The target is Thioredoxin domain-containing protein 17.

Target sequence (residues cited without a prefix): MAHYEEVNVRGYDEFCQAVSERKGKDIFAYFSGDKDASGKSWCPDCVTAEPIVRGQMSHLPEGSVFIYCQVGERAYWKDSTNAFKKTLKLSGVPTLLRYGTPQKLVEEECFKADLVRMMFTED

Starting antibody Fv (heavy chain H: and light chain L:, each numbered sequentially): VH: QVQLQQSGSEMARPGASVKLPCKASGDKFESYDIHWVKQRHGHGPEWIGNIFPYRDRTNYAEKFKNKVTLTVDRSSRTVYMHLSRLTSEDSAVYYCTRFTTRSSKSYWGQGTSLTVSS VL: DILMTQTPLSLPVSLGDQASISCRSSQNLLELGLGSYLEWYLQRPGQSPKLLIYKVSKRASGVPDRFSGSGSGTDFTLKISRVEAEDLGIYYCFQASMDSYTFGGGTKLEIK

Co-folded model of the target and the binder:
């Protein structure tokens, strides 16, 4: 069974701090619209994708980090100048990526379990 | 085994358009980005853009945004690079490639030599 | 965009020599989480580029152990311990991260 660290953050500054504390590690990041008090994200695609992404997390490499990042409220996300869009070049939520690499899965791409598994594996 | 098949040579007149194919063999065609690289004679390679065939998601270098369009035909497992309003500066070898992150392998087509002349 | 600068532009050698090729990035690749996808390619005349080194220092499949890569941050080096005739050609460093894809300008390894 693979051992990985899961980190939960909200907002760009917390995301950057989590990354900076884990230099040299394999970091996988999942970006989702904020959850309400009932645990439901304002992002319908994020609601659909999360169980699919979590269903593949057993494939995460040994010693890797999985960062679950809530990006903020819908109004913040829709502002095209937000730090996630401006600095990380995110184009939508959900996004699953390996930090520091160009490969990513965006929106409904995160619904396909085989693509998520490939993101977590070396090949 | 993955192979990327490209046409060998293409000729075109200034002002015309051309459509360069990159046919993928092997499995998982829709699961990997296909990238395009320009290399003018005597120069280093220059990244043009990519397409993710599962969803036709494209990303382009700023220099090429108004020159290049990438499309996919899933039934023929072929990515096309469309070049428009050709000039002599578009004469180059164009490679398609599939970068595999964290992998010991990188797959490149043999390149298409495009000549734009009157 | 991240610029990749290679030196030297041309490296004349005799067969059997050591060779060292440098690549410098305009931004600290490790500090930004960008650096693990630093690669080295060899391009021989009339051929597509061939991957030599990936992840800074890992040799690609079938690449002889006389090739080694090293570096971090902004400074990266490819070394060839004993140059053979098949090693002649143009070497490119390459970085890929967050939709940024940049080749270095190249270093031509050629006979004196």
């Amino acid at each position: 069974m693979a051992h990985y660290e899961e980190v939960n953050v909200r907002g760009y500054d917390e995301f950057c701090q989590a990354v900076s504390e884990r230099k040299g590690k394999d970091i996988f990041a999942y970006f989702s619209g904020d959850k309400d008090a009932s645990g439901k994200s304002w992002c319908p695609d994020c609601v659909t994708a999360e169980p699919i992404v979590r269903g593949q997390m057993s494939h995460l490499p040994e010693g890797s980090v999985f960062i679950y990042c809530q990006v903020g409220e819908r109004a913040y996300w829709k502002d095209s100048t937000n730090a996630f869009k401006k600095t990380l070049k995110l184009s939508g939520v959900p996004t699953l990526l390996r930090y520091g690499t160009p490969q990513k899965l965006v929106e409904e791409e995160c619904f396909k379990a085989d693509l998520v598994r490939m993101m977590f594996t070396e090949d | 085994q993955v192979q990327l098949q490209q046409s060998g040579s293409e000729m075109a007149r200034p002002g015309a358009s051309v459509k360069l194919p990159c046919k993928a063999s092997g499995d998982k065609f829709e699961s990997y980005d296909i990238h395009w690289v320009k290399q003018r004679h005597g120069h280093g390679p220059e990244w043009i853009g990519n397409i993710f065939p599962y969803r036709d998601r494209t990303n382009y270098a700023e220099k090429f945004k108004n020159k290049v369009t990438l499309t996919v035909d899933r039934s023929s497992r072929t990515v096309y690079m469309h070049l428009s309003r050709l000039t002599s500066e578009d004469s180059a070898v164009y490679y398609c490639t599939r970068f595999t992150t964290r992998s010991s392998k990188s797959y490149w087509g043999q390149g298409t030599s495009l000549t734009v002349s009157s | 965009d991240i610029l990749m600068t290679q030196t030297p532009l041309s490296l004349p050698v005799s067969l059997g020599d050591q060779a060292s090729i440098s690549c410098r990035s305009s931004q600290n690749l490790l500090e930004l989480g960008l650096g693990s996808y630093l690669e080295w390619y060899l391009q021989r005349p009339g051929q597509s580029p061939k991957l030599l080194i990936y992840k800074v220092s890992k040799r690609a499949s079938g690449v002889p152990d006389r090739f080694s890569g090293s570096g971090s941050g902004t400074d990266f080096t490819l070394k060839i311990s004993r140059v053979e005739a098949e090693d002649l050609g143009i070497y490119y460093c390459f970085q890929a991260s967050m939709d940024s894809y940049t080749f270095g300008g190249g270093t031509k390894l050629e006979i004196k």

All structures and binding outcomes described here were computed, and none was measured experimentally.

## Variant 1: CDR-L1 and CDR-L3

L:L34R/L:D99F gave a predicted gain over the starting design and became the parent. L:Leu34 had made no persistent contact, whereas arginine lay along the target's Gly24–Asp26 loop and hydrogen-bonded to the Gly24 backbone. L:Phe99 gave up the aspartate's salt bridge to Lys104 and rested against Leu88 and Lys89. Its ring plausibly suited the leucine and the aliphatic stem of the lysine, although either substitution could have supplied the gain.

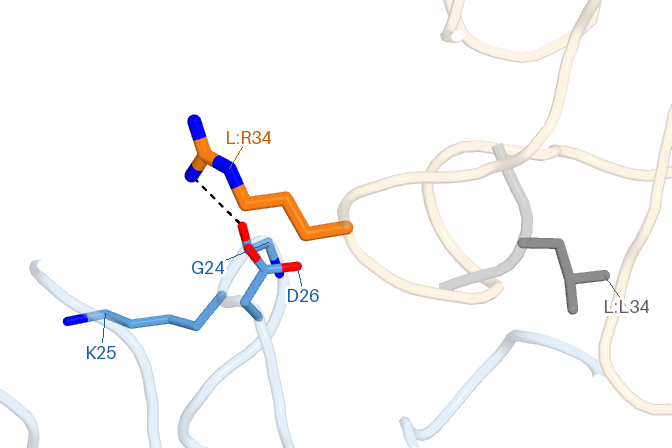
L:L34R beside Gly24, Lys25 and Asp26, with the old side chain gray, the new one orange and target residues blue, as in all close-ups. Only one of the repeated predictions is pictured each time, with dashes for its possible hydrogen bonds; the description keeps to bonds found in a majority of the models.

## Variant 2: Three arginines and a methionine

With H:R55S/H:R102I/L:R34G/L:M98Q, computed binding went down, and the parent was kept. H:Arg55 had formed salt bridges with the acidic stretch Glu107–Glu109, of which serine reached only Glu109. H:Ile102 touched Gln103 and Glu122 but lacked the earlier main-chain hydrogen bond to Asp123. L:Gly34 left the Gly24 loop, and L:Gln98 lost the methionine's contact with Tyr99–Thr101. The binder also shifted, further obscuring the cause.

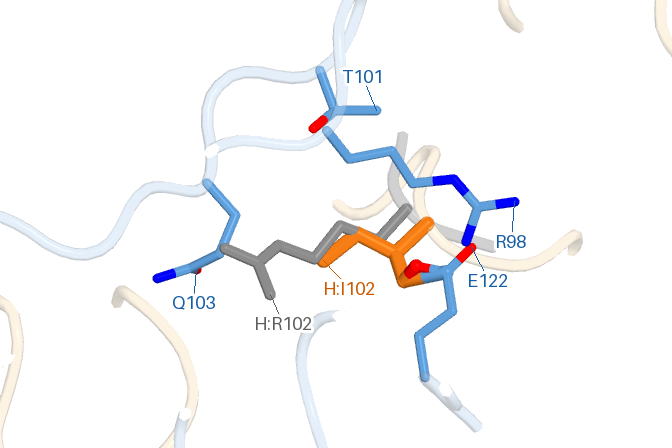
H:R102I with Arg98, Thr101, Gln103 and Glu122.

## Variant 3: H:Arg102 and L:Arg34

H:R102I/L:R34G, without the other two substitutions, produced a large predicted loss and was discarded. The hydrogen bonds to Asp123 and Gly24 again disappeared, and the binder moved, this time placing H:Ile102 against Arg98 and Thr101. The contacts did not explain why this pair fared worse than the preceding four substitutions.

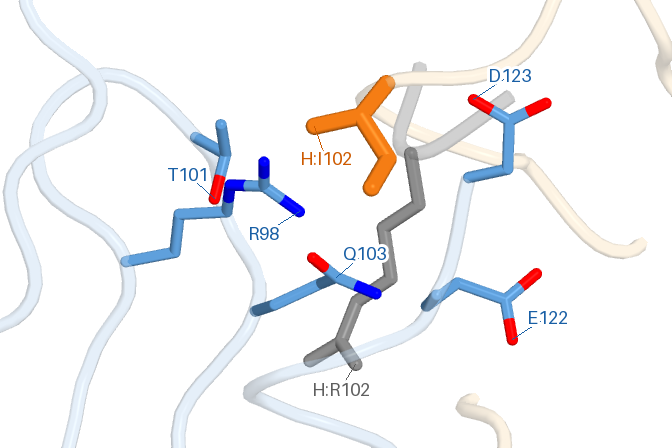
H:R102I with Arg98, Thr101, Gln103, Glu122 and Asp123.

## Variant 4: H:Arg57 and L:Tyr101

H:R57K/L:Y101F made the modelled interaction much weaker and was not retained. Lysine preserved the salt bridge to Glu109 but lost the arginine's hydrogen bond to the Lys104 backbone and its contact with Val106. L:Phe101 still lay against Pro102. This suggested that the branched guanidinium group offered more than charge, though a role for the missing tyrosine hydroxyl could not be excluded.

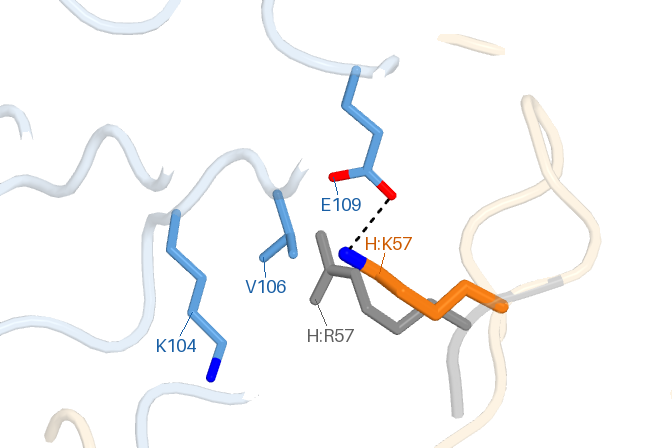
H:R57K with Lys104, Val106 and Glu109.

## Variant 5: CDR-H2, CDR-L1 and CDR-L2

H:R57Q/L:L32N/L:Y37I/L:K55V was predicted to be severely damaging, so the parent stood. No reliable binding arrangement emerged. In the parent, H:Arg57 had paired with Glu109, L:Lys55 with Glu122, and L:Tyr37 had hydrogen-bonded to Gln103, while L:Leu32 only grazed the target. Removing positive charges opposite glutamates was a plausible cause.

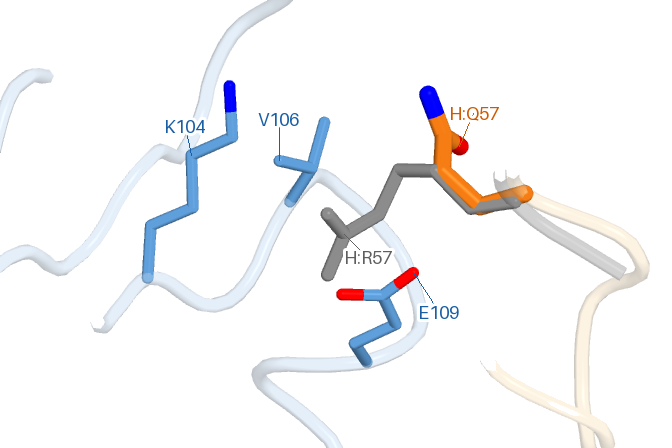
H:R57Q, overlaid on the parent complex, with Lys104, Val106 and Glu109.

## Variant 6: CDR-H3, CDR-L1 and CDR-L3

Computed binding went up with H:S104G/L:R34G/L:G35N/L:A96L, which became the parent. L:Gly34 barely reached the target, but neighbouring L:Asn35 now touched Gly24 and hydrogen-bonded to the Lys25 backbone. The short amide appeared to take over the arginine's role on this loop, showing that glycine at L:34 was acceptable in a suitable context. L:Leu96 kept the contact with Pro102, and H:Gly104 lost only a marginal one with Asp123. Elsewhere, H:Thr100 met Glu122 and H:Thr101 gained a hydrogen bond to Arg98.

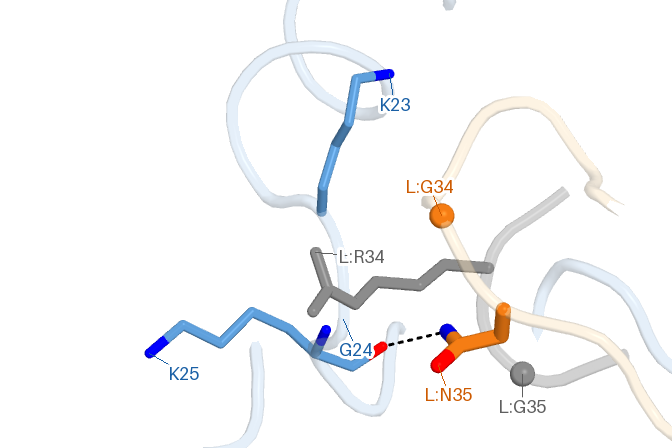
L:R34G/L:G35N with Lys23, Gly24 and Lys25.

## Variant 7: CDR-H2 and CDR-L1

A large predicted loss followed H:F52T/H:R57G/L:E31M/L:L32A, and the variant was dropped. The complex could not be modelled with confidence. In the parent, H:Phe52 had covered Leu105 and Leu115, L:Leu32 had sat among Cys16, Val19, Ser20 and Tyr99, and L:Glu31 had touched Tyr99 and Gly100. Smaller side chains probably left both hydrophobic patches underfilled, while H:Gly57 could form no salt bridge to Glu109.

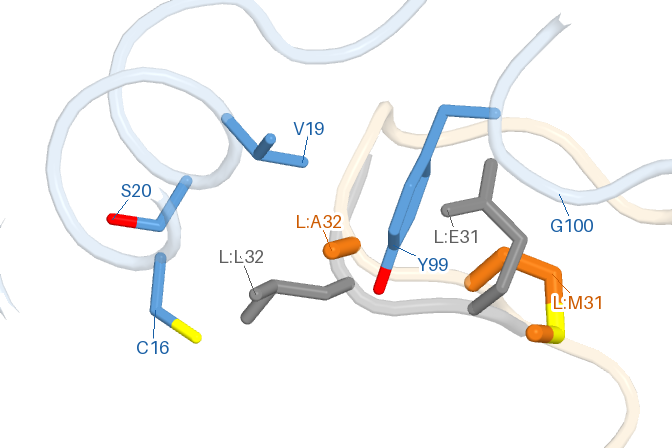
L:L32A/L:E31M, overlaid on the parent complex, with Cys16, Val19, Ser20, Tyr99 and Gly100.

## Variant 8: Substitutions in four loops

The modelled interaction became far weaker with H:Y54N/H:T100S/L:G33A/L:M98L, leaving the parent in place. H:Asn54 hydrogen-bonded to Lys112 but lost Glu109, H:Ser100 traded contact with Glu122 for a bond to Asp123, and L:Ala33 kept its main-chain bond to Gly24 while touching Tyr99. Branched L:Leu98 lost the flexible methionine's hold on Leu88 and Tyr99–Thr101. H:Thr101 and H:Ser103 also lost hydrogen bonds to Glu122, and the new contacts apparently could not compensate.

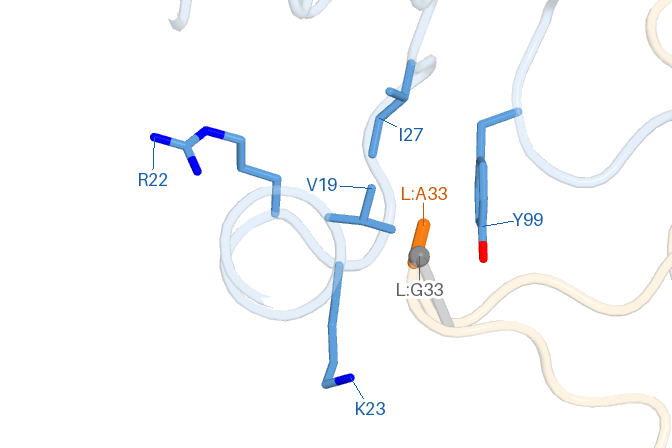
L:G33A with Val19, Arg22, Lys23, Ile27 and Tyr99.

## Variant 9: Four loops across both chains

Computed binding fell sharply with H:K28Q/H:F52H/L:Y37F/L:S97T, which was rejected. H:His52 only brushed Leu105 and Leu115, suggesting that a polar ring suited this patch poorly. H:Gln28 kept Met118 but lost Asp123, while the light-chain substitutions left their own contacts essentially unchanged. Although unaltered, H:Thr101 lost its bond to Arg98.

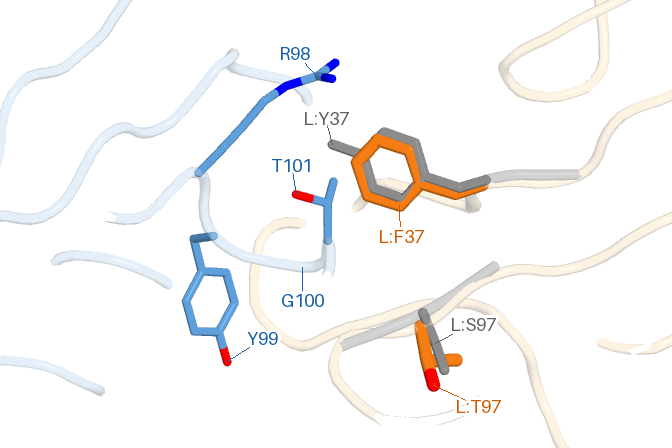
L:Y37F/L:S97T with Arg98, Tyr99, Gly100 and Thr101.

## Variant 10: Two light-chain glutamates

L:G33E/L:F99E was predicted to be strongly damaging and was set aside. L:Glu33 touched Lys23 but lost the glycine's main-chain bond to Gly24, perhaps because this close approach left little room for a long side chain. L:Glu99 restored a salt bridge to Lys104 at the expense of Leu88. The binder shifted, and the bond between H:Thr101 and Arg98 was again lost.

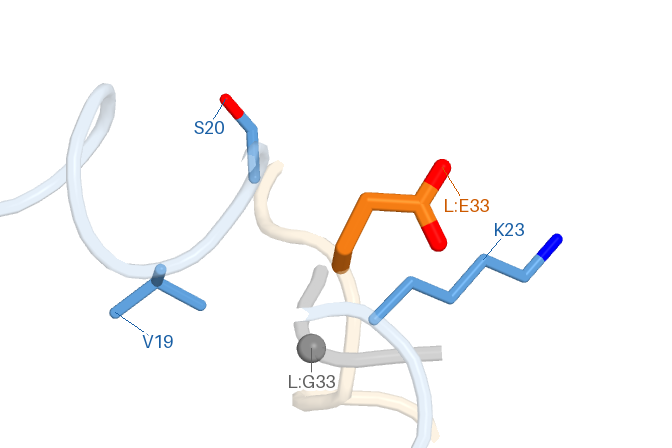
L:G33E with Val19, Ser20 and Lys23.

## Variant 11: H:Thr101 and L:Phe99

H:T101K/L:F99L brought a large predicted loss and was not carried forward. No dependable model of the complex was obtained. H:Thr101 had hydrogen-bonded to Arg98, Gln103 and Glu122, so a long cationic side chain may have crowded the site and repelled Arg98. Removing the L:Phe99 ring from Leu88 and Lys89 may also have contributed.

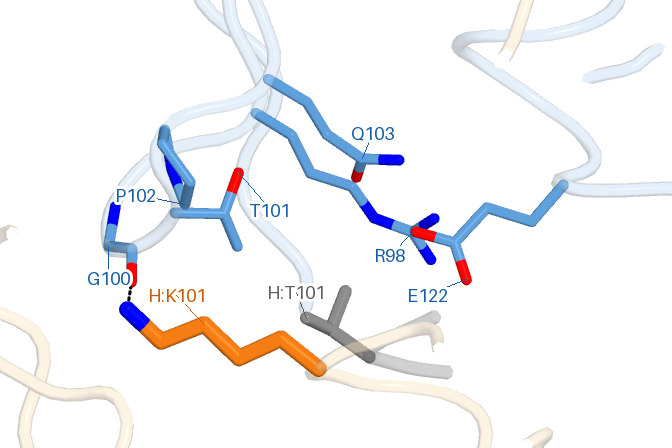
H:T101K with Arg98, Gly100, Thr101, Pro102, Gln103 and Glu122.

## Variant 12: L:Gly34 and L:Tyr101

With L:G34N/L:Y101D, the modelled interaction weakened greatly, and the parent remained. L:Asn34 made new contacts with Val19, Lys23, Ile27 and Tyr99, and bonded to the backbones of Arg22 and Gly24. However, L:Asp101 scarcely reached Pro102, where the tyrosine ring had rested, and H:Thr101 lost Arg98. The loss could have reflected the missing ring, an amide in a partly nonpolar site, or both.

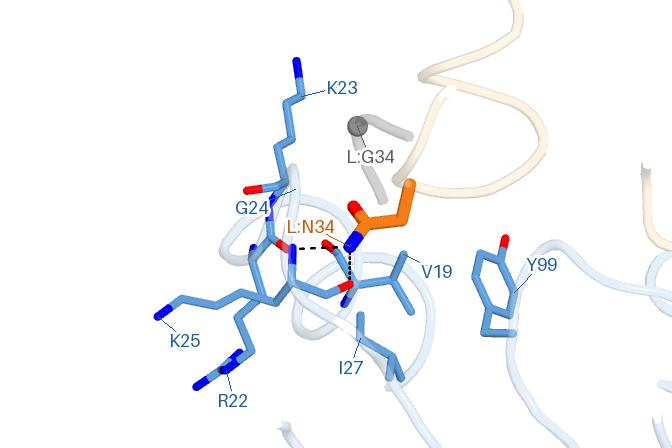
L:G34N with Val19, Arg22–Lys25, Ile27 and Tyr99.

## Variant 13: The three heavy-chain loops

H:S31Y/H:D33F/H:F52L/H:S103K was predicted to be advantageous and became the parent. Whereas serine had touched only Met118, H:Tyr31 also spanned Lys112, Asp114 and Leu115, hydrogen-bonding to Asp114. H:Phe33 reached Gln103, where aspartate had made no lasting contact. H:Leu52 lost Leu105 but retained Glu109 and Leu115. H:Lys103 exchanged the serine's bonds to Glu122 for a bond to the Thr121 backbone and a salt bridge with Asp123. Broader helix coverage and charge pairing at the acidic C-terminus probably helped, though no substitution was tested alone.

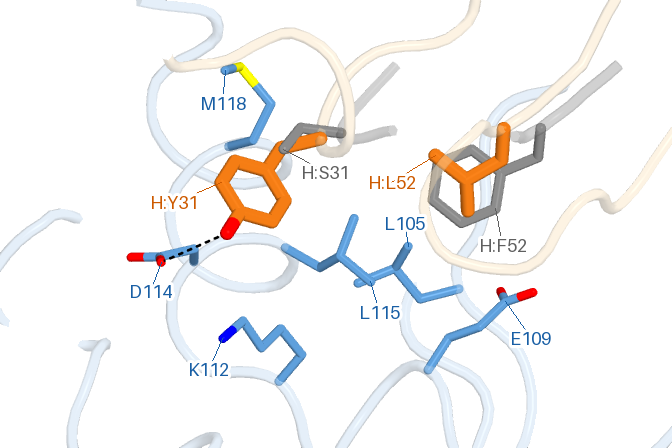
H:S31Y/H:F52L with Leu105, Glu109, Lys112, Asp114, Leu115 and Met118.

## Variant 14: CDR-H1

Computed binding went down with H:K28F/H:F33H, and neither substitution was kept. H:Phe28 still touched Met118 but could not reproduce the lysine's hydrogen bond to the Asp123 backbone. H:His33 left Gln103 and only skimmed Lys104. Either lost contact could have accounted for the result.

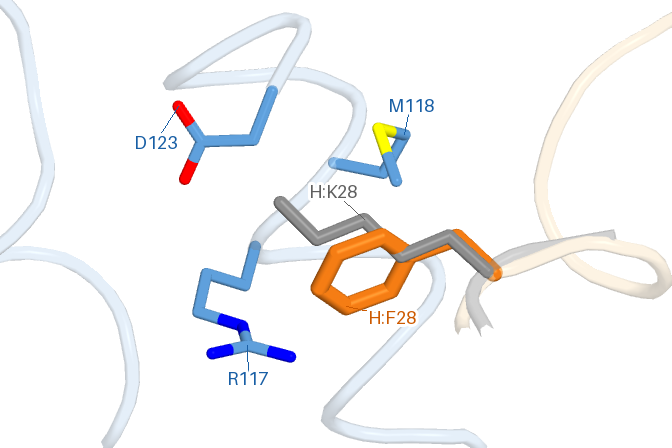
H:K28F with Arg117, Met118 and Asp123.

## Variant 15: H:Arg55 and L:Ser97

H:R55I/L:S97Q was predicted to be tolerated, with about the same outcome as the parent, which was retained. H:Ile55 still touched Glu109 but lost the salt bridges to Glu108 and Glu109 and the bond to the Val106 backbone. L:Gln97 remained marginal, like the serine. The arginine's bridges may have contributed little, since charge pairs must repay the cost of shedding water.

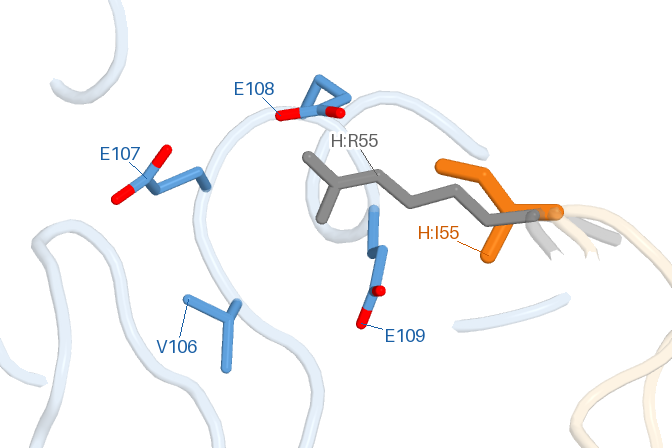
H:R55I with Val106, Glu107, Glu108 and Glu109.

## The resulting design and the target's preferences

The best design was variant 13, which incorporated variants 1 and 6. It showed a large predicted gain over the start, with a confidently modelled interface.

Its sequence: VH: QVQLQQSGSEMARPGASVKLPCKASGDKFEYYFIHWVKQRHGHGPEWIGNILPYRDRTNYAEKFKNKVTLTVDRSSRTVYMHLSRLTSEDSAVYYCTRFTTRKGKSYWGQGTSLTVSS VL: DILMTQTPLSLPVSLGDQASISCRSSQNLLELGGNSYLEWYLQRPGQSPKLLIYKVSKRASGVPDRFSGSGSGTDFTLKISRVEAEDLGIYYCFQLSMFSYTFGGGTKLEIK

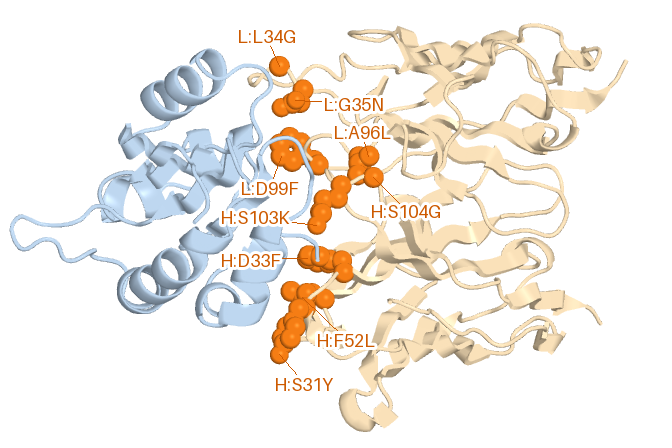
The whole final complex, with the target pale blue, the binder pale orange and side chains differing from the start as orange spheres.

Because substitutions always came in groups, preferences at individual positions remained inferences. On the heavy chain, the predictions favored a small hydroxyl side chain at H:101, bonded to Arg98 and Glu122, within a CDR-H3 whose basic residues met Asp26 (H:Arg102) and Asp123 (H:Lys103). They also favored H:Lys28 near the C-terminus, tyrosines at H:31 and H:54 and leucine or phenylalanine at H:52 around Leu115, and H:Phe33 against Gln103. Every replacement of H:Arg57, which joined Glu109 to the Lys104 backbone, accompanied a large predicted loss, whereas H:Arg55 appeared replaceable.

On the light chain, the predictions favored L:Leu32 against Val19 and Tyr99, with L:Gly33 and L:Asn35 bonding to the Gly24–Lys25 backbone. L:Tyr37, L:Met98 and L:Tyr101 covered the Tyr99–Pro102 segment, and L:Phe99 lay against Leu88.

The predictions argued against shrinking these nonpolar contacts or making them polar, enlarging L:Gly33, and introducing acidic residues at L:99 or L:101. They also disfavored disturbing the CDR-H3 hydrogen bonds to Arg98 and Glu122, even when new contacts formed elsewhere.